Student: The target is the rRNA maturation RNase YbeY from Candidatus Shikimatogenerans, or possibly one domain of it: MNNKNKKLFFHYTKGIKNFKTYIRNKKIYYEKIIKYILKKENYKKYRMNYIFCDKVHMIILNNNIFKKKISTDVISINYCNYYNKILIGDVYICLQSTYENSLYYQVDFSYEILRNIIHGTLHILGYSDNNEYYRNIMLKKQNKYIIKYIYKYIINIEK

The starting design is a 63-residue minibinder: MSRAEKLRFNKFMLRVAKLAIRLAKNELDKGDASKEDEKEYKKIYANTAGYKARVQARIAALE

In silico complex, binder last:
Amino acid sequence: MNNKNKKLFFHYTKGIKNFKTYIRNKKIYYEKIIKYILKKENYKKYRMNYIFCDKVHMIILNNNIFKKKISTDVISINYCNYYNKILIGDVYICLQSTYENSLYYQVDFSYEILRNIIHGTLHILGYSDNNEYYRNIMLKKQNKYIIKYIYKYIINIEK
Amino acid sequence: MSRAEKLRFNKFMLRVAKLAIRLAKNELDKGDASKEDEKEYKKIYANTAGYKARVQARIAALE
């Protein structure tokens, strides 16, 4: 396998100190599911950045890119799609908003982080949630990859 | 691991197993999975149900 064409980076902004160690301890597993998704969606060449950040960073990003002053938990920026299936993108994940959502939905923080990573990755791949029809397709793909991750990497029973 | 630590770990794994079973069943019940995905979800459901039963037995032995 030519690993020069498969670049996946995790970045941590200053304002997430309280969550940083939690994410770092799970990085290997998040990388595995991201790589699995990209392979399954037929992208063999990619440069992907996952940026874990705070609410202030997300508000500034939303204001400068989307002309919105609202906090959101995931922002995905696709830079280009090419004939050769080279994927270049950035996924920003707000850990404070993710944590608040995990409390609101009464799910484990680790589950909500996983969901946001998968959701952001699917947006880079071109899946949409702009209307109910596309949102249902997106949720179907999200659920498929969440189930695969839990079964393969968390439960991991010998066959 | 202490008895208490083993109990906490198995209770966490029970929660995880229940989640995987629920998610797989929900996708099967929607009836719109591909044949490949349907086969995979049925496998996950069956194997995780067996795992769940073993975890429940471990919890009962520890309590």
């Amino acid at each position: 396998m030519n690993n020069k064409n498969k670049k996946l980076f995790f970045h941590y902004t200053k304002g997430i100190k309280n969550f940083k160690t939690y994410i770092r301890n799970k990085k290997i597993y998040y990388e595995k599911i991201i790589k699995y998704i990209l392979k399954k969606e037929n992208y063999k060449k990619y440069r992907m950045n996952y940026i874990f950040c705070d609410k202030v960073h997300m508000i500034i990003l939303n204001n400068n890119i989307f002309k919105k002053k609202i906090s959101t938990d995931v922002i995905s920026i696709n830079y280009c799609n090419y004939y050769n299936k080279i994927l270049i993108g950035d996924v920003y994940i707000c850990l404070q908003s993710t944590y608040e959502n995990s409390l609101y939905y009464q799910v484990d923080f680790s589950y909500e982080i996983l969901r946001n990573i998968i959701h952001g990755t699917l947006h880079i791949l071109g899946y949409s949630d702009n209307n109910e029809y596309y949102r249902n397709i997106m949720l179907k793909k999200q659920n498929k990859y969440i189930i695969k991750y839990i079964y393969k990497y968390i439960i991991n029973i010998e066959k | 691991m202490s008895r208490a630590e083993k109990l906490r770990f198995n209770k966490f794994m029970l929660r995880v197993a229940k989640l995987a079973i629920r998610l797989a069943k929900n996708e099967l019940d929607k009836g719109d999975a591909s044949k490949e995905d349907e086969k995979e979800y049925k496998k996950i459901y069956a194997n995780t149900a067996g795992y769940k039963a073993r975890v429940q037995a471990r919890i009962a032995a520890l309590e």

Where do they meet?

Tutor: Two binder helices lie against a mostly helical target surface, where Ile147, Ile150, Tyr151, Ile154 and Ile155 form a hydrophobic strip flanked by Asp108, Lys140, Lys144 and Lys148. Residues numbered above 100 are the target's, and the rest are the binder's. Every structure and every effect on binding here is computed, not measured.

Student: Does A17K/A20L compromise binding relative to the starting design?

Tutor: No, it's a predicted improvement, and becomes the incumbent, our best design so far. Both alanines, in the first helix, only grazed the target. Leu20 now packs against Ile147, Ile150, Tyr151 and Ile155, while Lys17 rests on Ile155 and forms a salt bridge with Glu158. Arg58 also pairs with Glu158, though Leu19, Asn47 and Tyr51 lose some packing. Filling hydrophobic space and matching a charge could both help.

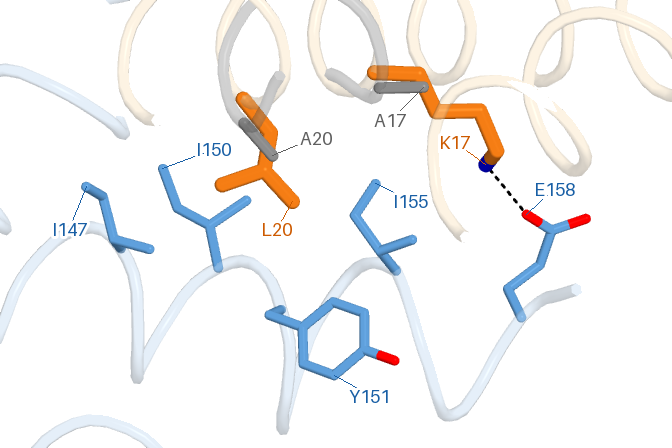
A17K/A20L beside target Ile147, Ile150, Tyr151, Ile155 and Glu158, with old side chains gray, new ones orange and target residues blue. Here and below, any dashes link polar atoms that lie close in one sampled model; only those that persist from model to model count as bonds in the text.

Student: Does the F12Y/Y41H variant bind less or more avidly than the incumbent?

Tutor: About equally avidly, by prediction, so the incumbent stays. Tyr12, like the phenylalanine, only skims the target near Asp108. In the second helix, His41 gives up the tyrosine's packing on Ile147 for a light touch, so that packing may be dispensable.

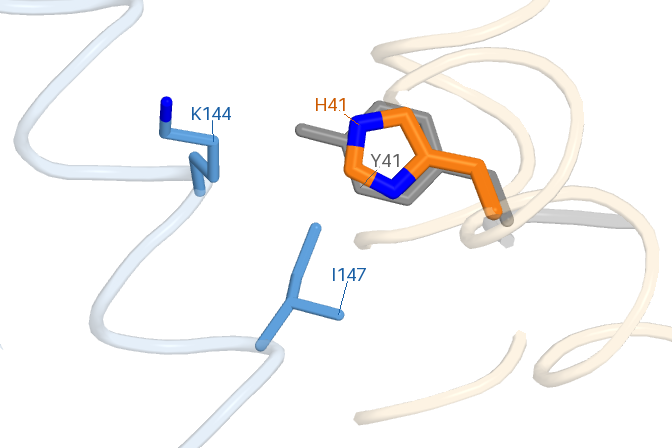
Y41H with target Lys144 and Ile147.

Student: Would you expect K30S/D32W to help engage the target?

Tutor: No, it should hinder engagement. Ser30 loses the lysine's slight contact with Asn143. In the binder's loop, Asp32 made a backbone hydrogen bond to Lys140, whereas Trp32 simply packs against it. Losing that bond and an acid near a lysine may be the cost.

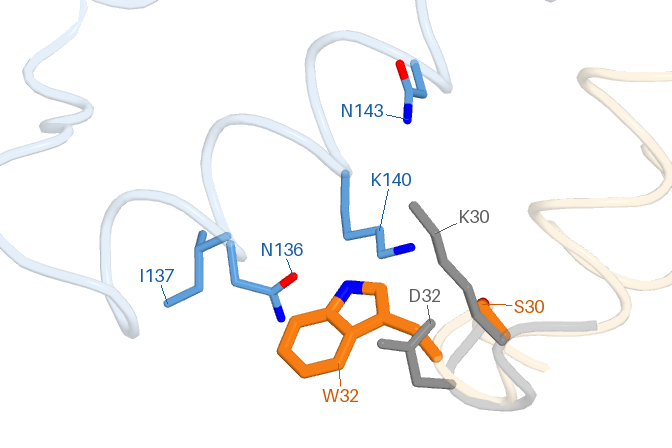
K30S/D32W near target Lys140 and Asn143.

Student: Is binding preserved, improved or reduced following A24Y/E27Y?

Tutor: Sharply reduced in the prediction, with no reliable placement of the binder. Ala24 sat just at Ile147, and Glu27 hydrogen-bonded to Asn143 and packed against it. Two large rings may crowd this part of the first helix, but there are no trustworthy new contacts to check.

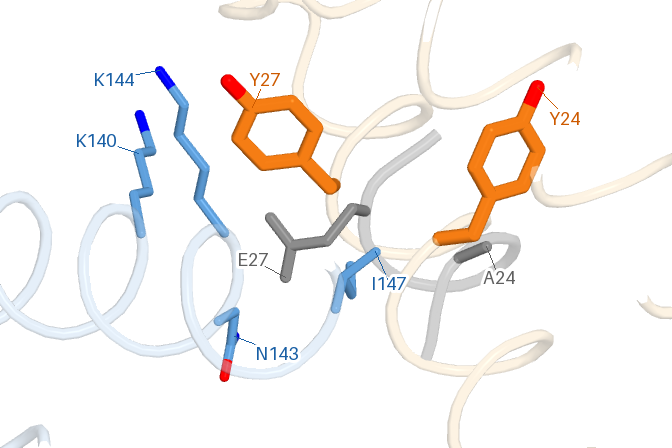
A24Y/E27Y near target Lys140, Asn143, Lys144 and Ile147.

Student: Say we engineered in L19Y/L23F. Gain, loss or no real change?

Tutor: A large predicted loss, and again the pose is uncertain. Leu19 packed on Tyr111 and Leu23 on Ile147. Aromatic rings are hydrophobic too, but longer and more rigid, and perhaps don't fit where the leucines did.

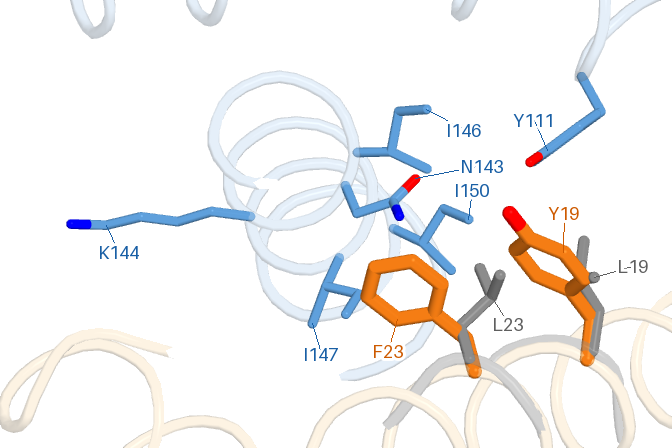
L19Y/L23F laid onto the earlier design's pose, near target Tyr111, Ile146, Ile147 and Ile150.

Student: Categorise R15E/R58N: affinity-enhancing, affinity-reducing or affinity-neutral.

Tutor: Affinity-reducing, as modelled. Arg15 in the first helix paired with Asp108, and Arg58 in the second with Glu158. Neither replacement keeps a steady contact, and Met13 and Tyr51 lose some packing. These target acids probably favor positive partners.

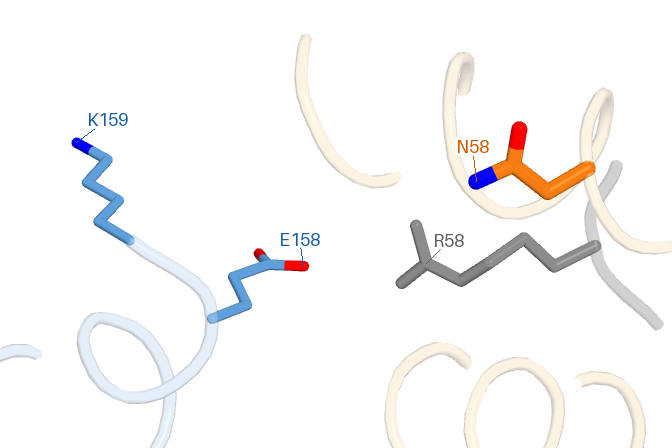
R58N with target Glu158 and Lys159.

Student: Does R15W/K43Q compromise binding?

Tutor: Yes, it's predicted to. Trp15 hydrogen-bonds to Asp108 and packs on it, Ser110 and Tyr111, but the salt bridge is gone. Gln43, in the second helix, loses the lysine's faint contact with Tyr151. As in the previous round, the charge at 15 may be what is missed, though neither round isolates it.

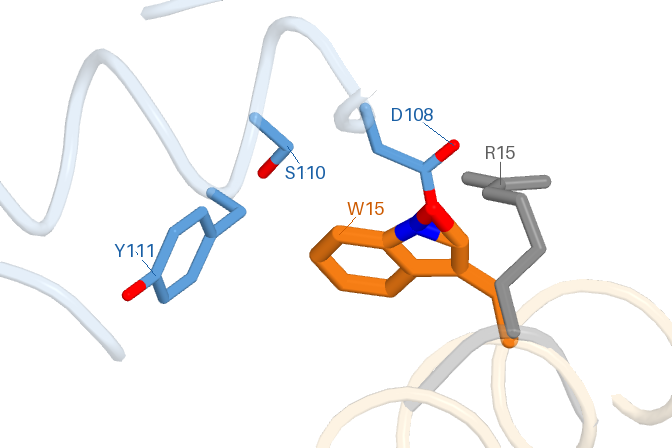
R15W with target Asp108, Ser110 and Tyr111, the old binder laid onto the new pose.

Student: Does A24F/I44M bind less or more avidly?

Tutor: Far less avidly, the prediction says, and no dependable pose emerges. Ala24 bordered Ile147, while Ile44 in the second helix packed on Tyr151. A ring at 24 is again a suspect, but flexible methionine might also fit worse than branched isoleucine.

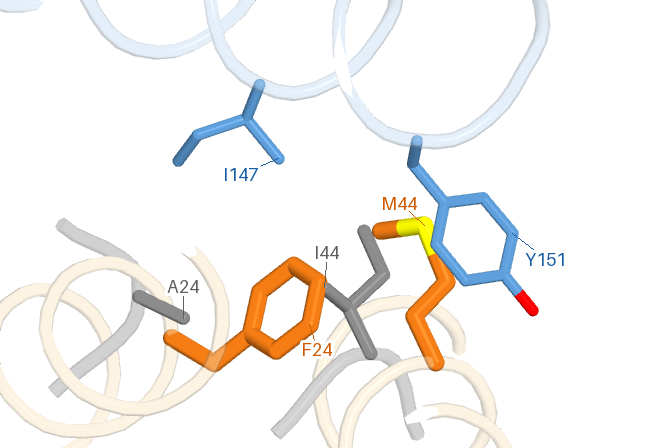
A24F/I44M with target Ile147 and Tyr151.

Student: Would you expect F12Q/Y41W to help?

Tutor: No, it should hinder engagement severely. Gln12 loses the phenylalanine's marginal contact. Trp41 extends the tyrosine's packing from Ile147 to Lys144 and Lys148, and Glu27 and Asp32 gain salt bridges to Lys140. However, Asp32 loses its backbone bond, and Met13 and Glu27 lose packing. The bigger ring may shift the binder, but the contacts don't explain so large a drop.

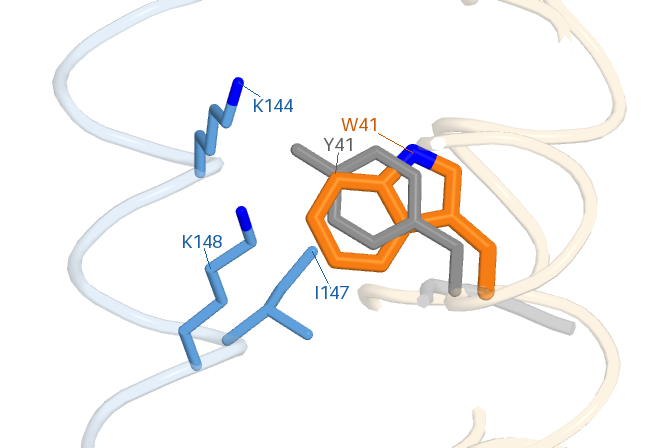
Y41W with target Lys144, Ile147 and Lys148.

Student: Is binding preserved, improved or reduced with D32E/R58Y?

Tutor: Reduced, according to the prediction. Glu32 keeps the backbone bond to Lys140, but Tyr58 cannot replace the arginine's salt bridge to Glu158. Phe9 also slips off Glu158, and Tyr51 off Ile155. The missing charge is a plausible cause, although the longer loop residue may contribute.

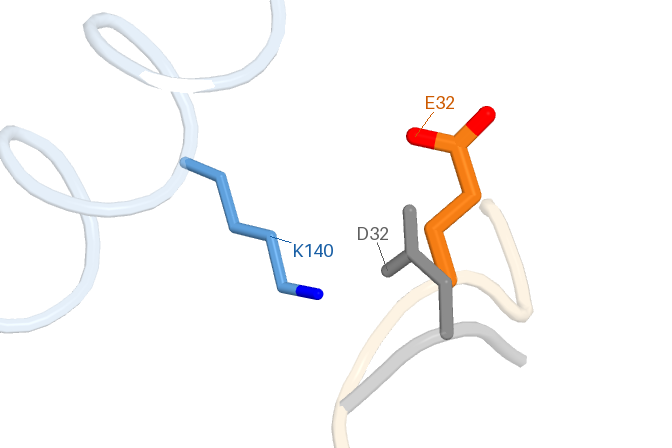
D32E with target Lys140.

Student: Suppose we put in R8K/Q56E. Gain, loss or no real change?

Tutor: A predicted gain, making this the new incumbent. Neither position 8 in the first helix nor 56 in the second contacts the target steadily, before or after, so the contacts don't explain it.

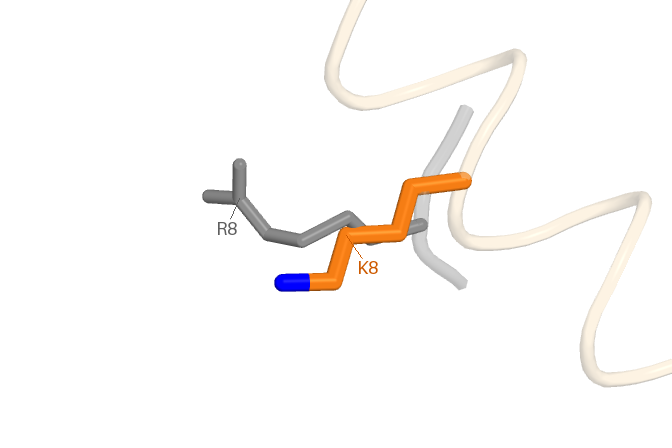
R8K, with no target residue close enough to be drawn.

Student: How would you categorise L23V/A24L for affinity?

Tutor: Neutral by prediction, so we don't adopt it. Val23 still packs on Ile147, and Leu24 now does too. Further along, Phe9 and Met13 gain packing on Ile157, and Met13 on Tyr153, while Lys17 and Leu20 leave Ile155. Position 24 can therefore take something larger than alanine, perhaps because its neighbor shrinks.

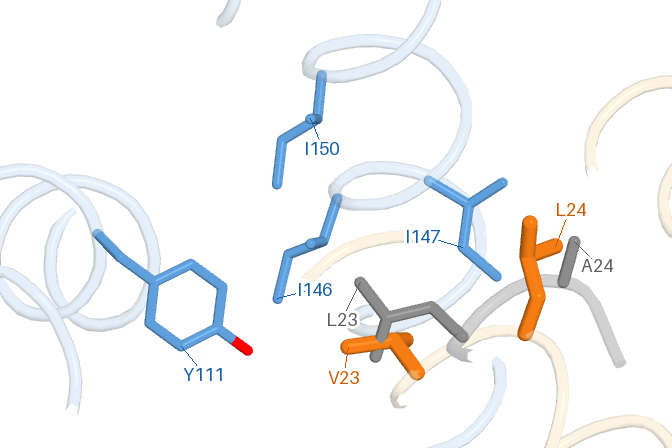
L23V/A24L with target Tyr111, Ile146, Ile147 and Ile150.

Student: Does A24Q/D37P compromise binding?

Tutor: Yes, badly in the prediction, which can't settle on a pose. Asp37 packed against Lys144 and formed a salt bridge with it. Proline removes that charge and could distort the second helix, while glutamine at 24 brings a polar group toward hydrophobic Ile147. Either might be responsible.

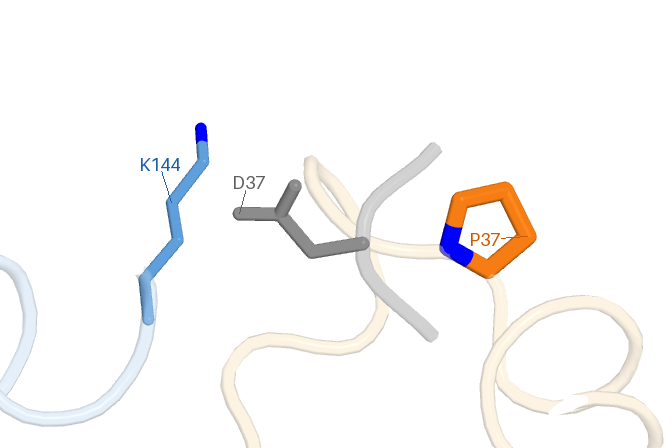
D37P laid onto the earlier design's pose, with target Lys144.

Student: Does F12H/V55A bind less or more avidly?

Tutor: More avidly, as computed, and it becomes the incumbent. Where Phe12 merely brushed Asp108, His12 hydrogen-bonds to Tyr153. Ala55, in the second helix, drops the valine's slight contact with Glu158. Packing shifts toward Tyr153 and Ile157 just as it did with L23V/A24L, which brought no gain. That makes the hydrogen bond an appealing explanation, though V55A may share the credit.

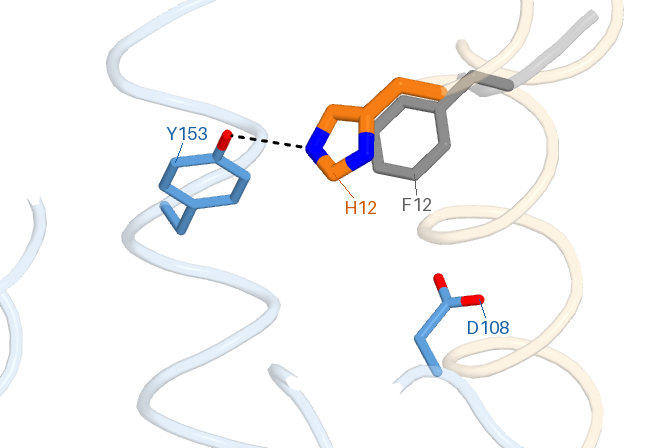
F12H with target Asp108 and Tyr153.

Student: Would you expect D32E/Y41I to help?

Tutor: No, it should hinder engagement. Glu32 again holds the backbone bond to Lys140, but Ile41 hardly reaches Ile147, and His12 loses its bond to Tyr153. Since His41 gave up the same packing with no predicted cost, that loss alone is a weak explanation. The missing hydrogen bond or D32E itself may matter.

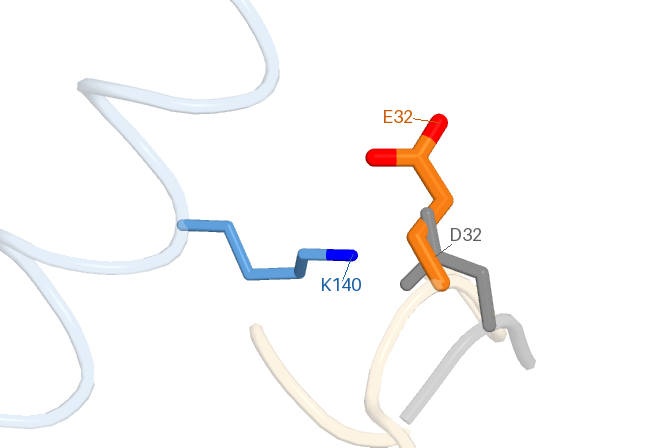
D32E beside target Lys140.

Student: Is binding preserved, improved or reduced after E27L/R54E?

Tutor: The prediction is that it's reduced. Leu27 keeps the packing on Asn143 and Ile147 but cannot hydrogen-bond to Asn143. In the second helix, Arg54 had a salt bridge with Glu158, and Glu54 puts a like charge there instead. His12 again loses its bond. Both repulsion and lost polar contacts probably count.

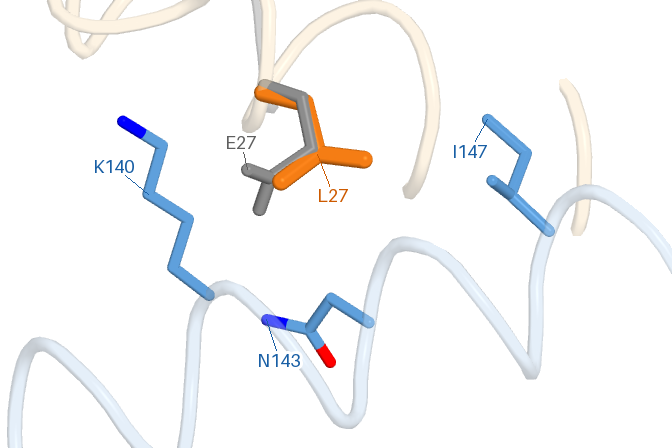
E27L with target Lys140, Asn143 and Ile147.

Student: Say we made Y41Q/T48Y. Gain, loss or no real change?

Tutor: A large predicted loss, with no credible pose. Tyr41 packed on Ile147, and Thr48, in the same helix, lay just at Tyr151 and Ile154. Glutamine offers little to a hydrophobic patch, and a tyrosine at 48 may lack room, but the two can't be separated.

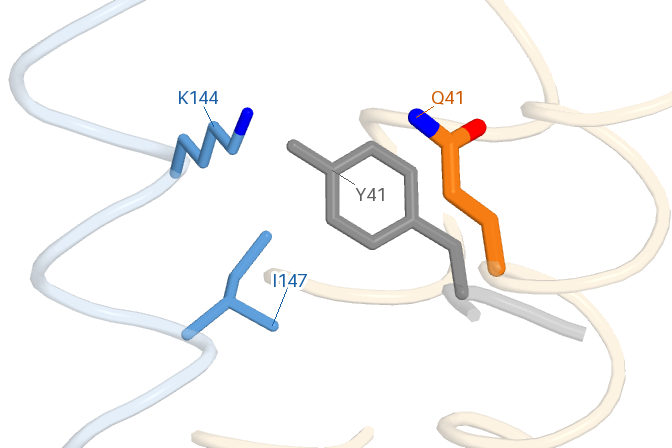
Y41Q laid onto the earlier design's pose, with target Lys144 and Ile147.

Student: Which design comes out best overall?

Tutor: The one carrying A17K/A20L, R8K/Q56E and F12H/V55A. Its modelled interface is confident, and it's predicted to bind far better than the start: MSRAEKLKFNKHMLRVKKLLIRLAKNELDKGDASKEDEKEYKKIYANTAGYKARAEARIAALE

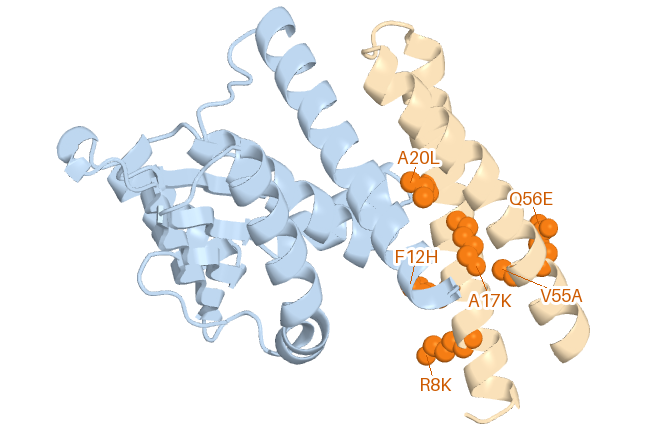
The whole final complex, with the target pale blue, the binder pale orange and side chains that differ from the start as orange spheres.

Student: So what does this target want from a binder?

Tutor: The predictions favor aliphatic side chains on its hydrophobic strip. Leu20 sits centrally against Ile147, Ile150, Tyr151 and Ile154, supported by Met13, Val16, Leu19, Leu23 and Ile44, with aromatic packing from Phe9, Tyr41 and Tyr51.

Around that core, they favor complementary charges: Arg15 for the target's Asp108; Lys17, Arg54 and Arg58 for Glu158; and Asp37 and Glu40 for Lys144 and Lys148. Hydrogen bonds complete the rim, from His12 to Tyr153, Glu27 to Asn143, Asn47 to Tyr151 and the Asp32 backbone to Lys140.

They disfavor removing those charges, placing an acid beside Glu158, putting proline at 37, and adding large rings at 19, 23, 24, 27 or 48 or tryptophan at 41. Every change came paired with another, so these preferences at single positions remain inferences.